# Nanobody variants against a bacterial DnaJ-domain protein fusion

Target, a bacterial fusion of alkaline phosphatase and a DnaJ domain-containing protein, possibly only one domain of it: MLPLLFTPVTKGSGGSGGSGGSGRDLRAELPLTLEEAFHGGERVVEVAGRRVSVRIPPGVREGSVIRVPGMGGQGNPPGDLLLVVRLLPH

Starting nanobody: QVQLQESGGGLVQAGSSLRLACAATGSTFGINDMGWYRQAPGKQRGMVAIISNGGRTRYADSVKGRFTISRDNAKNTVYLQMNSLKPEDTATYYCHADQYEEEEGEPWISQYWGQGTQVTVSS

Folding the sequences together gives this model.
């Protein structure tokens, strides 16, 4: 399991904690080495106390957005989990 | 949105075969790779087999020669033929699909998972 903390990098407007509101999208950067991005793989990330399985498709590029629908903030409907690929310096 | 529904799991004796199916429904344009993953209790979810929309396949070493992945693109359905099943194959099997999109010039890859189907192989 990859122990990433939830790291919202966008403004927290629009979402509400009240009943009936849409869940907010949660955004985090996903650091990958060039080798990891080339081969792809599987990761388990922790989001808001939950484990979420994520596939890294082979050949992802810097700035690719991996979206896992419904795994973001609670709400009706739940928000999405957005992982933005960041290729680590070499 | 895409919904994935698995079927075909069950309890079987070692040496038996099972065929899993997974149908993708909803907004299926842009679906590319589809595949099967499995997770046994206390273990990490792991890849079993992947097939591209062009038919290229990849298998985990532990299942090569015993499992065959195939797909029917017209039905957006992927299958896993599991032969010579072993107790070590016992797991929940999850269907997975990638959907490639482009939003405002940026590449987006949406990932969908099924709810899972249990395969139990007894000795």
């Amino acid at each position: 399991m990859l122990p990433l903390l939830f790291t919202p990098v966008t403004k927290g407007s629009g979402g509400s904690g009240g009943s009936g509101g849409s869940g907010r999208d949660l955004r985090a950067e996903l650091p990958l080495t060039l080798e990891e991005a080339f081969h792809g793989g599987e990761r388990v990330v922790e989001v808001a106390g939950r484990r979420v399985s994520v596939r890294i498709p082979p050949g992802v590029r810097e700035g690719s957005v991996i979206r896992v629908p419904g795994m973001g903030g609670q709400g009706n409907p739940p928000g999405d989990l957005l992982l933005v690929v960041r290729l680590l310096p070499h | 949105q895409v919904q994935l529904q698995e079927s075909g799991g069950g309890l079987v004796q070692a040496g038996s075969s099972l065929r899993l199916a997974c149908a993708a429904t909803g907004s299926t344009f842009g679906i590319n790779d589809m595949g099967w993953y499995r997770q046994a209790p206390g273990k990490q979810r792991g890849m079993v087999a992947i097939i591209s929309n062009g038919g290229r396949t990849r298998y985990a070493d532990s299942v090569k020669g015993r499992f065959t992945i195939s797909r029917d693109n017209a039905k957006n359905t992927v299958y896993l033929q599991m032969n010579s099943l072993k107790p070590e194959d016992t797991a929940t099997y999850y269907c997975h699909a990638d959907q490639y999109e482009e939003e405002e010039g940026e590449p987006w890859i949406s990932q969908y998972w099924g709810q899972g189907t249990q395969v139990t192989v007894s000795s």

Numbering is sequential along each chain, without antibody conventions. The nanobody's CDR3 pairs backbone to backbone with a target strand at Val65 and Arg67, near the target's Pro57 and Pro69. All three CDRs and the framework approach the target's Arg55.

Every structure and outcome here is a model's prediction, unverified by measurement. Each variant is made from and compared with the parent, the best design so far. Changed residues are the binder's, and their contact partners are the target's.

## W108E/Q111L

In CDR3, Trp108 rests against Val65, Arg67 and Leu82, while Gln111 lies along Arg55 and Ile66 and hydrogen-bonds to the Arg55 backbone. Against the parent, W108E/Q111L likely loses on predicted binding. Glu108 forms a salt bridge with Arg67 but leaves Leu82. Leucine's side chain cannot bond to Arg55, a loss the new bridge may not repay.

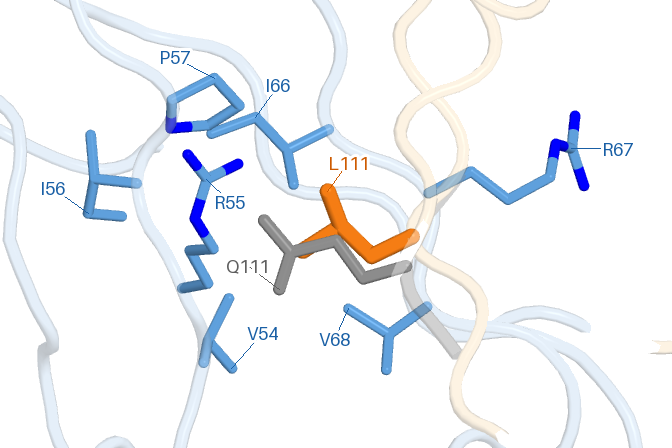
Q111L near Arg55, Pro57 and Ile66, with the old side chain gray, the new one orange and target residues blue. Dashes in these pictures mark polar contacts in a single prediction; the text counts only contacts that most of the models share.

## Y100H/Y112N

Also in CDR3, Tyr100 grazes Pro57 and Tyr112 sits against Pro69. The variant's predicted hold is looser. His100 finds no lasting partner and Asn112 hardly reaches Pro69. Aromatic rings stack well on proline, so losing that packing is a plausible cause.

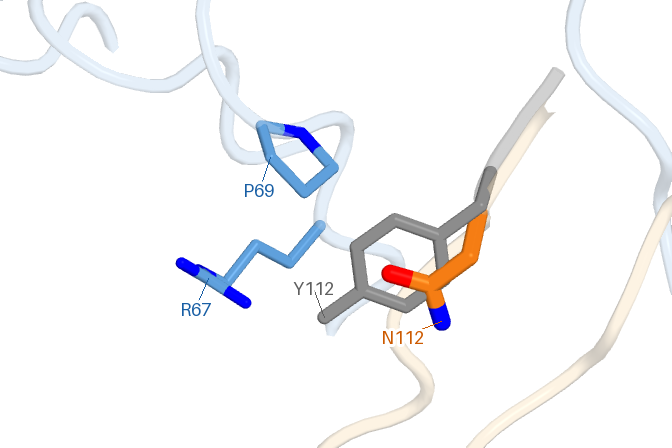
Y112N beside Arg67 and Pro69.

## P107I/W108V/Q111H

Pro107 in CDR3 pairs with the Val65 backbone, Trp108 covers that strand, and Gln111 bonds to Arg55. These changes seem highly unfavorable to modelled binding. The model cannot place the binder reliably, so no contacts explain the loss.

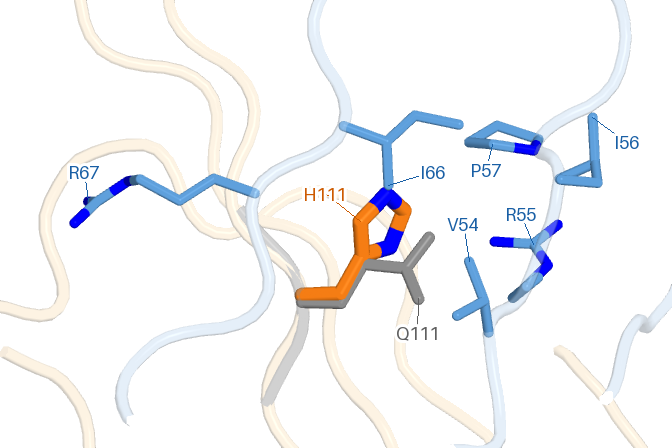
Q111H overlaid on the parent's pose, near Arg55, Ile66 and Arg67.

## I50F/D98S

Ile50 in CDR2 brushes Arg55, and Asp98 in CDR3 forms a salt bridge with it. With I50F/D98S, the complex is expected to be much less stable. Its arrangement is uncertain, and the added bulk cannot be separated from the lost charge.

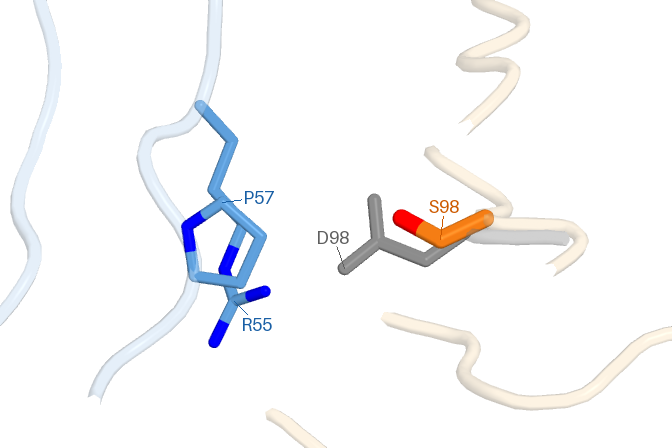
D98S beside Arg55 and Pro57.

## Q111R/Y112W

Gln111 lies between Arg55 and Ile66, and Tyr112 meets Pro69. Given these changes, the binder is predicted to bind far worse. No dependable pose emerges. Both replacements are larger, and Arg111 adds positive charge near target arginines, so crowding or repulsion may contribute.

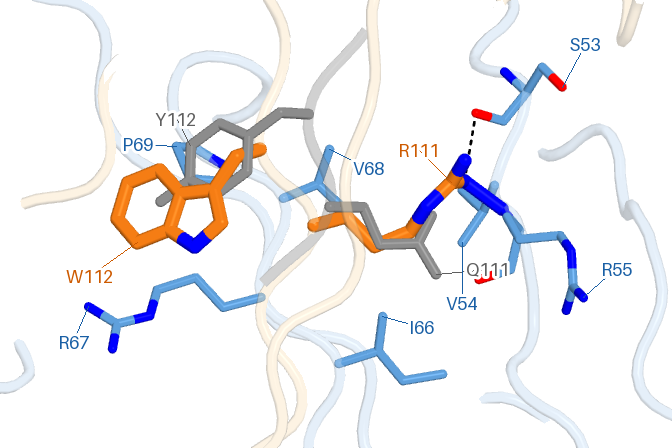
Q111R/Y112W near Arg55, Arg67 and Pro69.

## I109Q/S110G

In CDR3, Ile109 touches Pro57 and pairs with the Val65 and Arg67 backbone, while Ser110 hydrogen-bonds to Arg67. The predicted interaction is much weaker than the parent's, with no clear binding mode. Losing a nonpolar side chain and adding flexible glycine could unsettle the strand pairing.

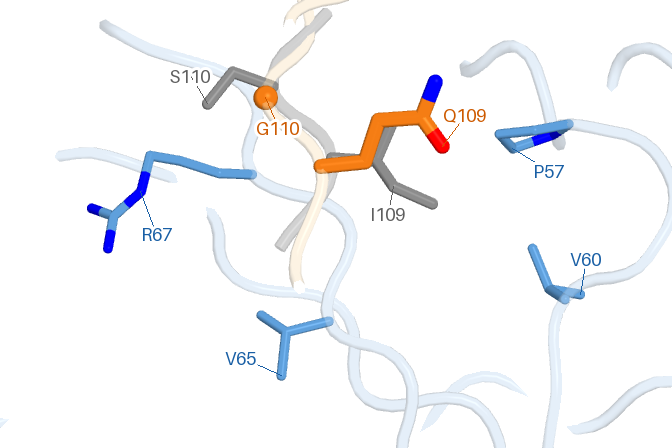
I109Q/S110G near Pro57, Val65 and Arg67.

## E106Y/P107K

Glu106 in CDR3 has no regular partner, and Pro107 pairs with Val65. E106Y/P107K loses heavily on computed binding. The pose is unresolved, though making the loop more positive may suit this arginine-rich surface poorly.

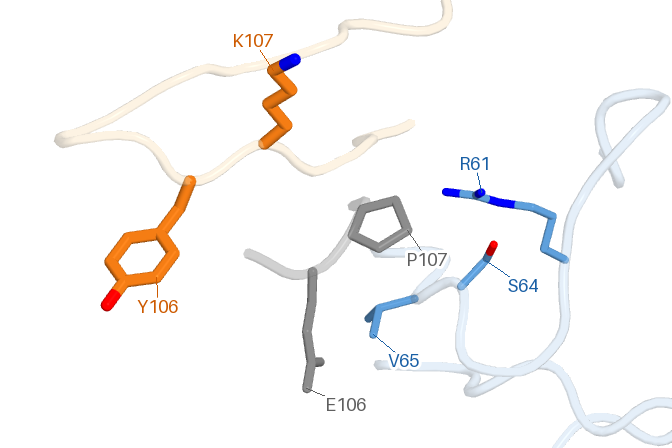
E106Y/P107K overlaid on the parent's pose, near Arg61, Ser64 and Val65.

## P107H/Q111N

Pro107 offers only its backbone bond to Val65, while Gln111 bonds to the backbone of Arg55 and Arg67. The variant's predicted hold is firmer, and it becomes the parent.

His107 keeps the Val65 bond and adds packing and a hydrogen bond with Arg61. Asn111 keeps both of glutamine's bonds and now lies against Val54 and Val68 in place of Ile66. Reaching Arg61 may help, as may fitting a shorter amide between the strands, but neither change is tested alone.

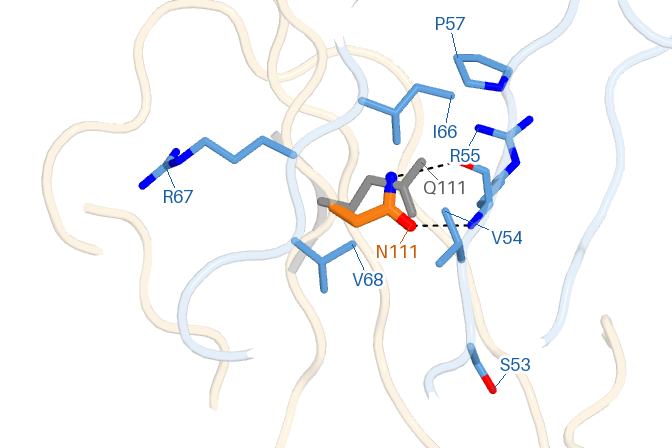
Q111N among Val54, Arg55, Arg67 and Val68.

## H96D/N111M

His96 in CDR3 leans on Arg55, and Asn111 bonds to that residue's backbone. The pair seems highly unfavorable to predicted binding and yields no trustworthy pose. Methionine lacks the amide, and an acid near Arg55 apparently does not compensate.

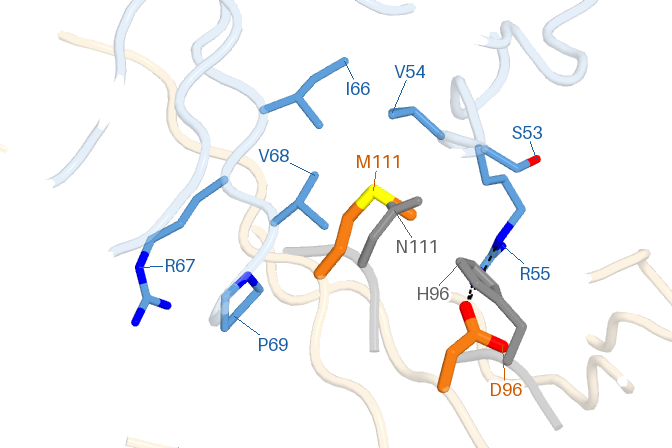
H96D/N111M near Val54, Arg55 and Val68.

## S110R/Y112H

Ser110 bonds to Arg67, and Tyr112 rests on Pro69. With these changes, the modelled complex is less stable. Arg110 lies against Arg67, bringing like charges together, and His112 scarcely meets Pro69. Repulsion and poorer packing could both matter.

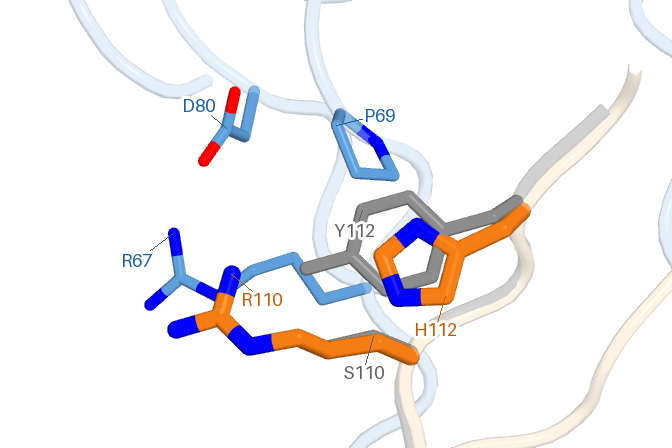
S110R/Y112H near Arg67, Pro69 and Asp80.

## I50N/D98G/N111I

All three original residues engage Arg55: Ile50 by packing, Asp98 by charge and Asn111 by hydrogen bonding. The variant is expected to bind far worse. No pose is convincing, but altering so much around one arginine may be the cause.

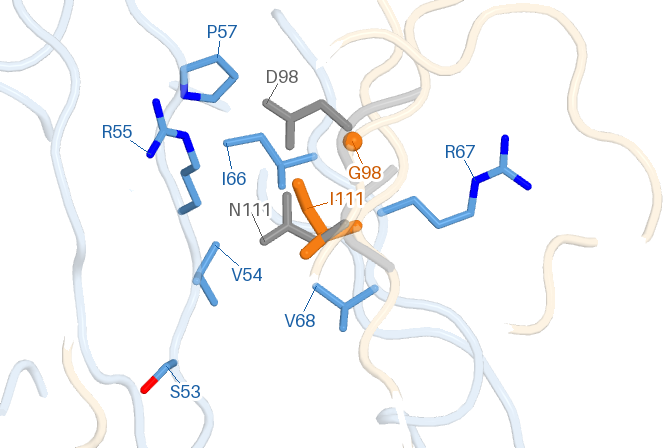
D98G and N111I near Arg55, Pro57 and Ile66.

## D98M/Y100D/N111P

Asp98 and Asn111 hold Arg55, and Tyr100 now sits against Pro57. The predicted interaction is much weaker than the parent's. The binder shifts, with Met98 against Arg55 and Pro57, Asp100 unengaged and Pro111 at Pro69. Proline has no backbone NH to donate, which probably helps break the pairing with Arg67.

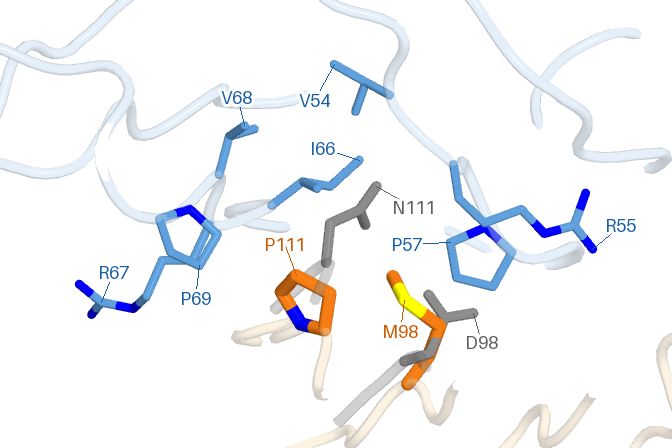
D98M and N111P near Arg55, Arg67 and Pro69.

## H107D/N111S

His107 engages Arg61 and Val65, and Asn111 links Arg55 and Arg67. H107D/N111S loses by a wide margin on predicted binding. The binder docks differently, with Asp107 at Arg24 and Arg27 and Ser111 making no consistent contact. The shorter side chains may fail to secure the original site.

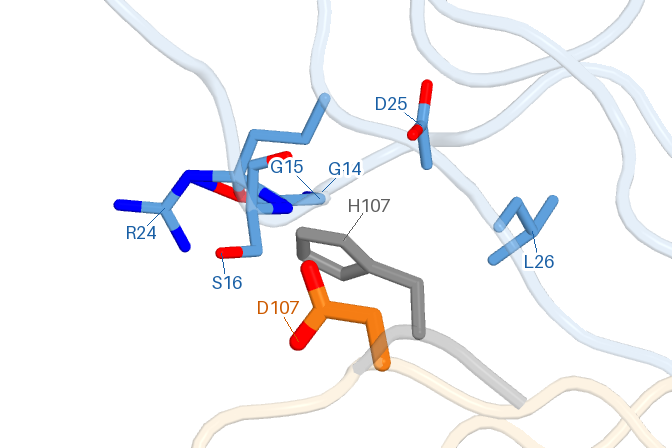
H107D near Arg24, Asp25 and Leu26, with the parent overlaid on the variant's pose.

## D33E/R58W

Asp33 in CDR1 forms a salt bridge with Arg55, while Arg58 in CDR2 holds a like charge nearby. The variant's predicted hold is far looser, and its placement is unreliable. Any relief from repulsion may be outweighed by a longer acid or a bulky ring fitting badly.

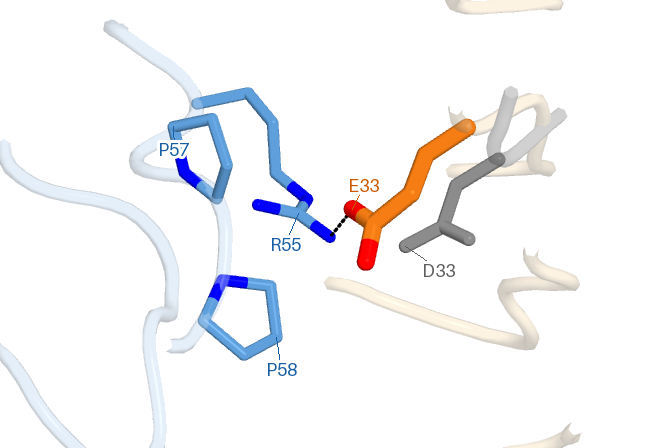
D33E near Arg55, Pro57 and Pro58.

## W108V/S110W

Trp108 covers Val65 and Arg67, and Ser110 bonds to Arg67. W108V/S110W seems favorable to modelled binding and is carried forward.

Val108 only skims the strand, but Trp110 spreads across Arg67 and Pro69. Elsewhere, the binder's Glu102 gains a salt bridge with Arg61. A broad ring suits both arginine's flat end and proline, so aromatic bulk may be more useful at 110 than at 108. W108V also appeared in a losing variant, so its own effect is unclear.

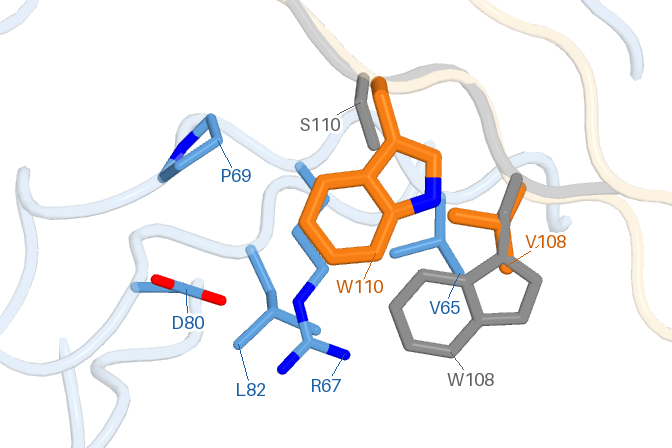
W108V/S110W near Val65, Arg67 and Pro69.

## H96R/Y112R

His96 rests on Arg55 and Tyr112 on Pro69. With both changed, the complex is expected to be much less stable. Arg96 presses a like charge against Arg55, Arg112 nearly loses Pro69, and the binder's Tyr37 no longer bonds to Arg55. Repulsion probably compounds the lost packing.

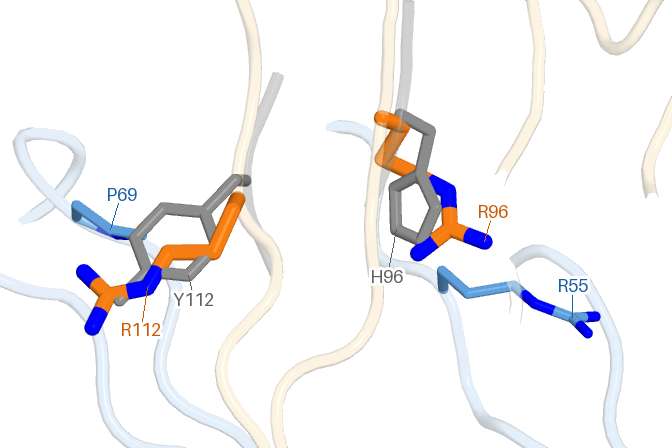
H96R/Y112R beside Arg55 and Pro69.

## D98I/V108I/Y112F

Asp98 forms its salt bridge with Arg55, Val108 skims Val65 and Arg67, and Tyr112 covers Pro69. This variant is predicted to bind better, and it replaces the parent.

Ile98 makes only glancing contact with Arg55 and Pro57, Ile108 settles against Arg67, and Phe112 keeps Pro69. The binder's Ile109 also gains Val60 and Ile66. Better nonpolar packing may explain the gain. The Asp98 bridge appears dispensable here, so its removal need not explain the earlier losses.

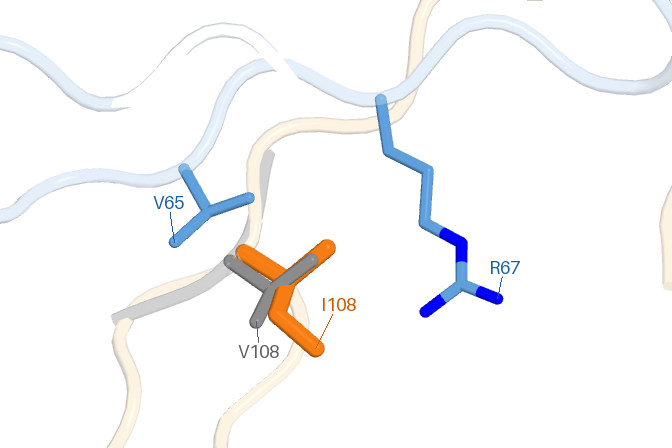
V108I beside Val65 and Arg67.

## The resulting design

The best design carries D98I/P107H/W108I/S110W/Q111N/Y112F. It is predicted to bind far better than the start, with a confidently modelled interface.

Final nanobody: QVQLQESGGGLVQAGSSLRLACAATGSTFGINDMGWYRQAPGKQRGMVAIISNGGRTRYADSVKGRFTISRDNAKNTVYLQMNSLKPEDTATYYCHAIQYEEEEGEHIIWNFWGQGTQVTVSS

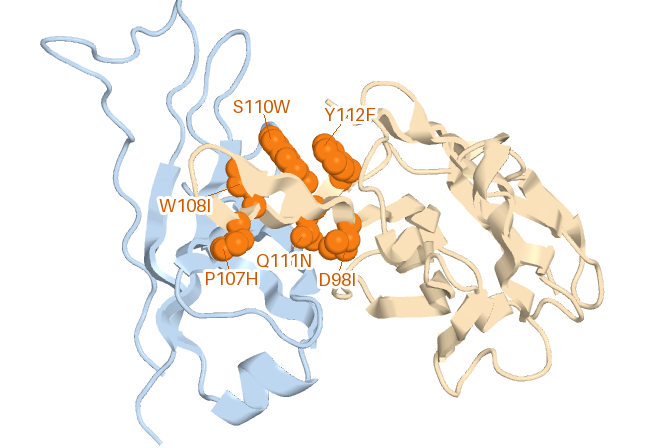
The final complex, with the target pale blue, the binder pale orange and side chains that differ from the start as orange spheres.

## What the target wants

The predictions favor a CDR3 stretch from 107 to 112 that pairs with the backbone of the target's Val65 and Arg67. Along it, they favor histidine at 107 for Arg61, isoleucine at 108 for Arg67, and isoleucine at 109 for Pro57, Val60 and Ile66. Tryptophan at 110 covers Arg67 and Pro69, an amide at 111 bonds to the Arg55 backbone, and phenylalanine or tyrosine at 112 rests on Pro69.

Around the target's Arg55, the favored designs keep the binder's Asp33 for charge and Ile50 and His96 for packing, while position 98 can do without an acid.

The predictions disfavor adding positive charge beside the target's arginines, removing the amide at 111, and replacing the six-membered ring at 112. Because every variant combines changes, these preferences are inferences about individual positions.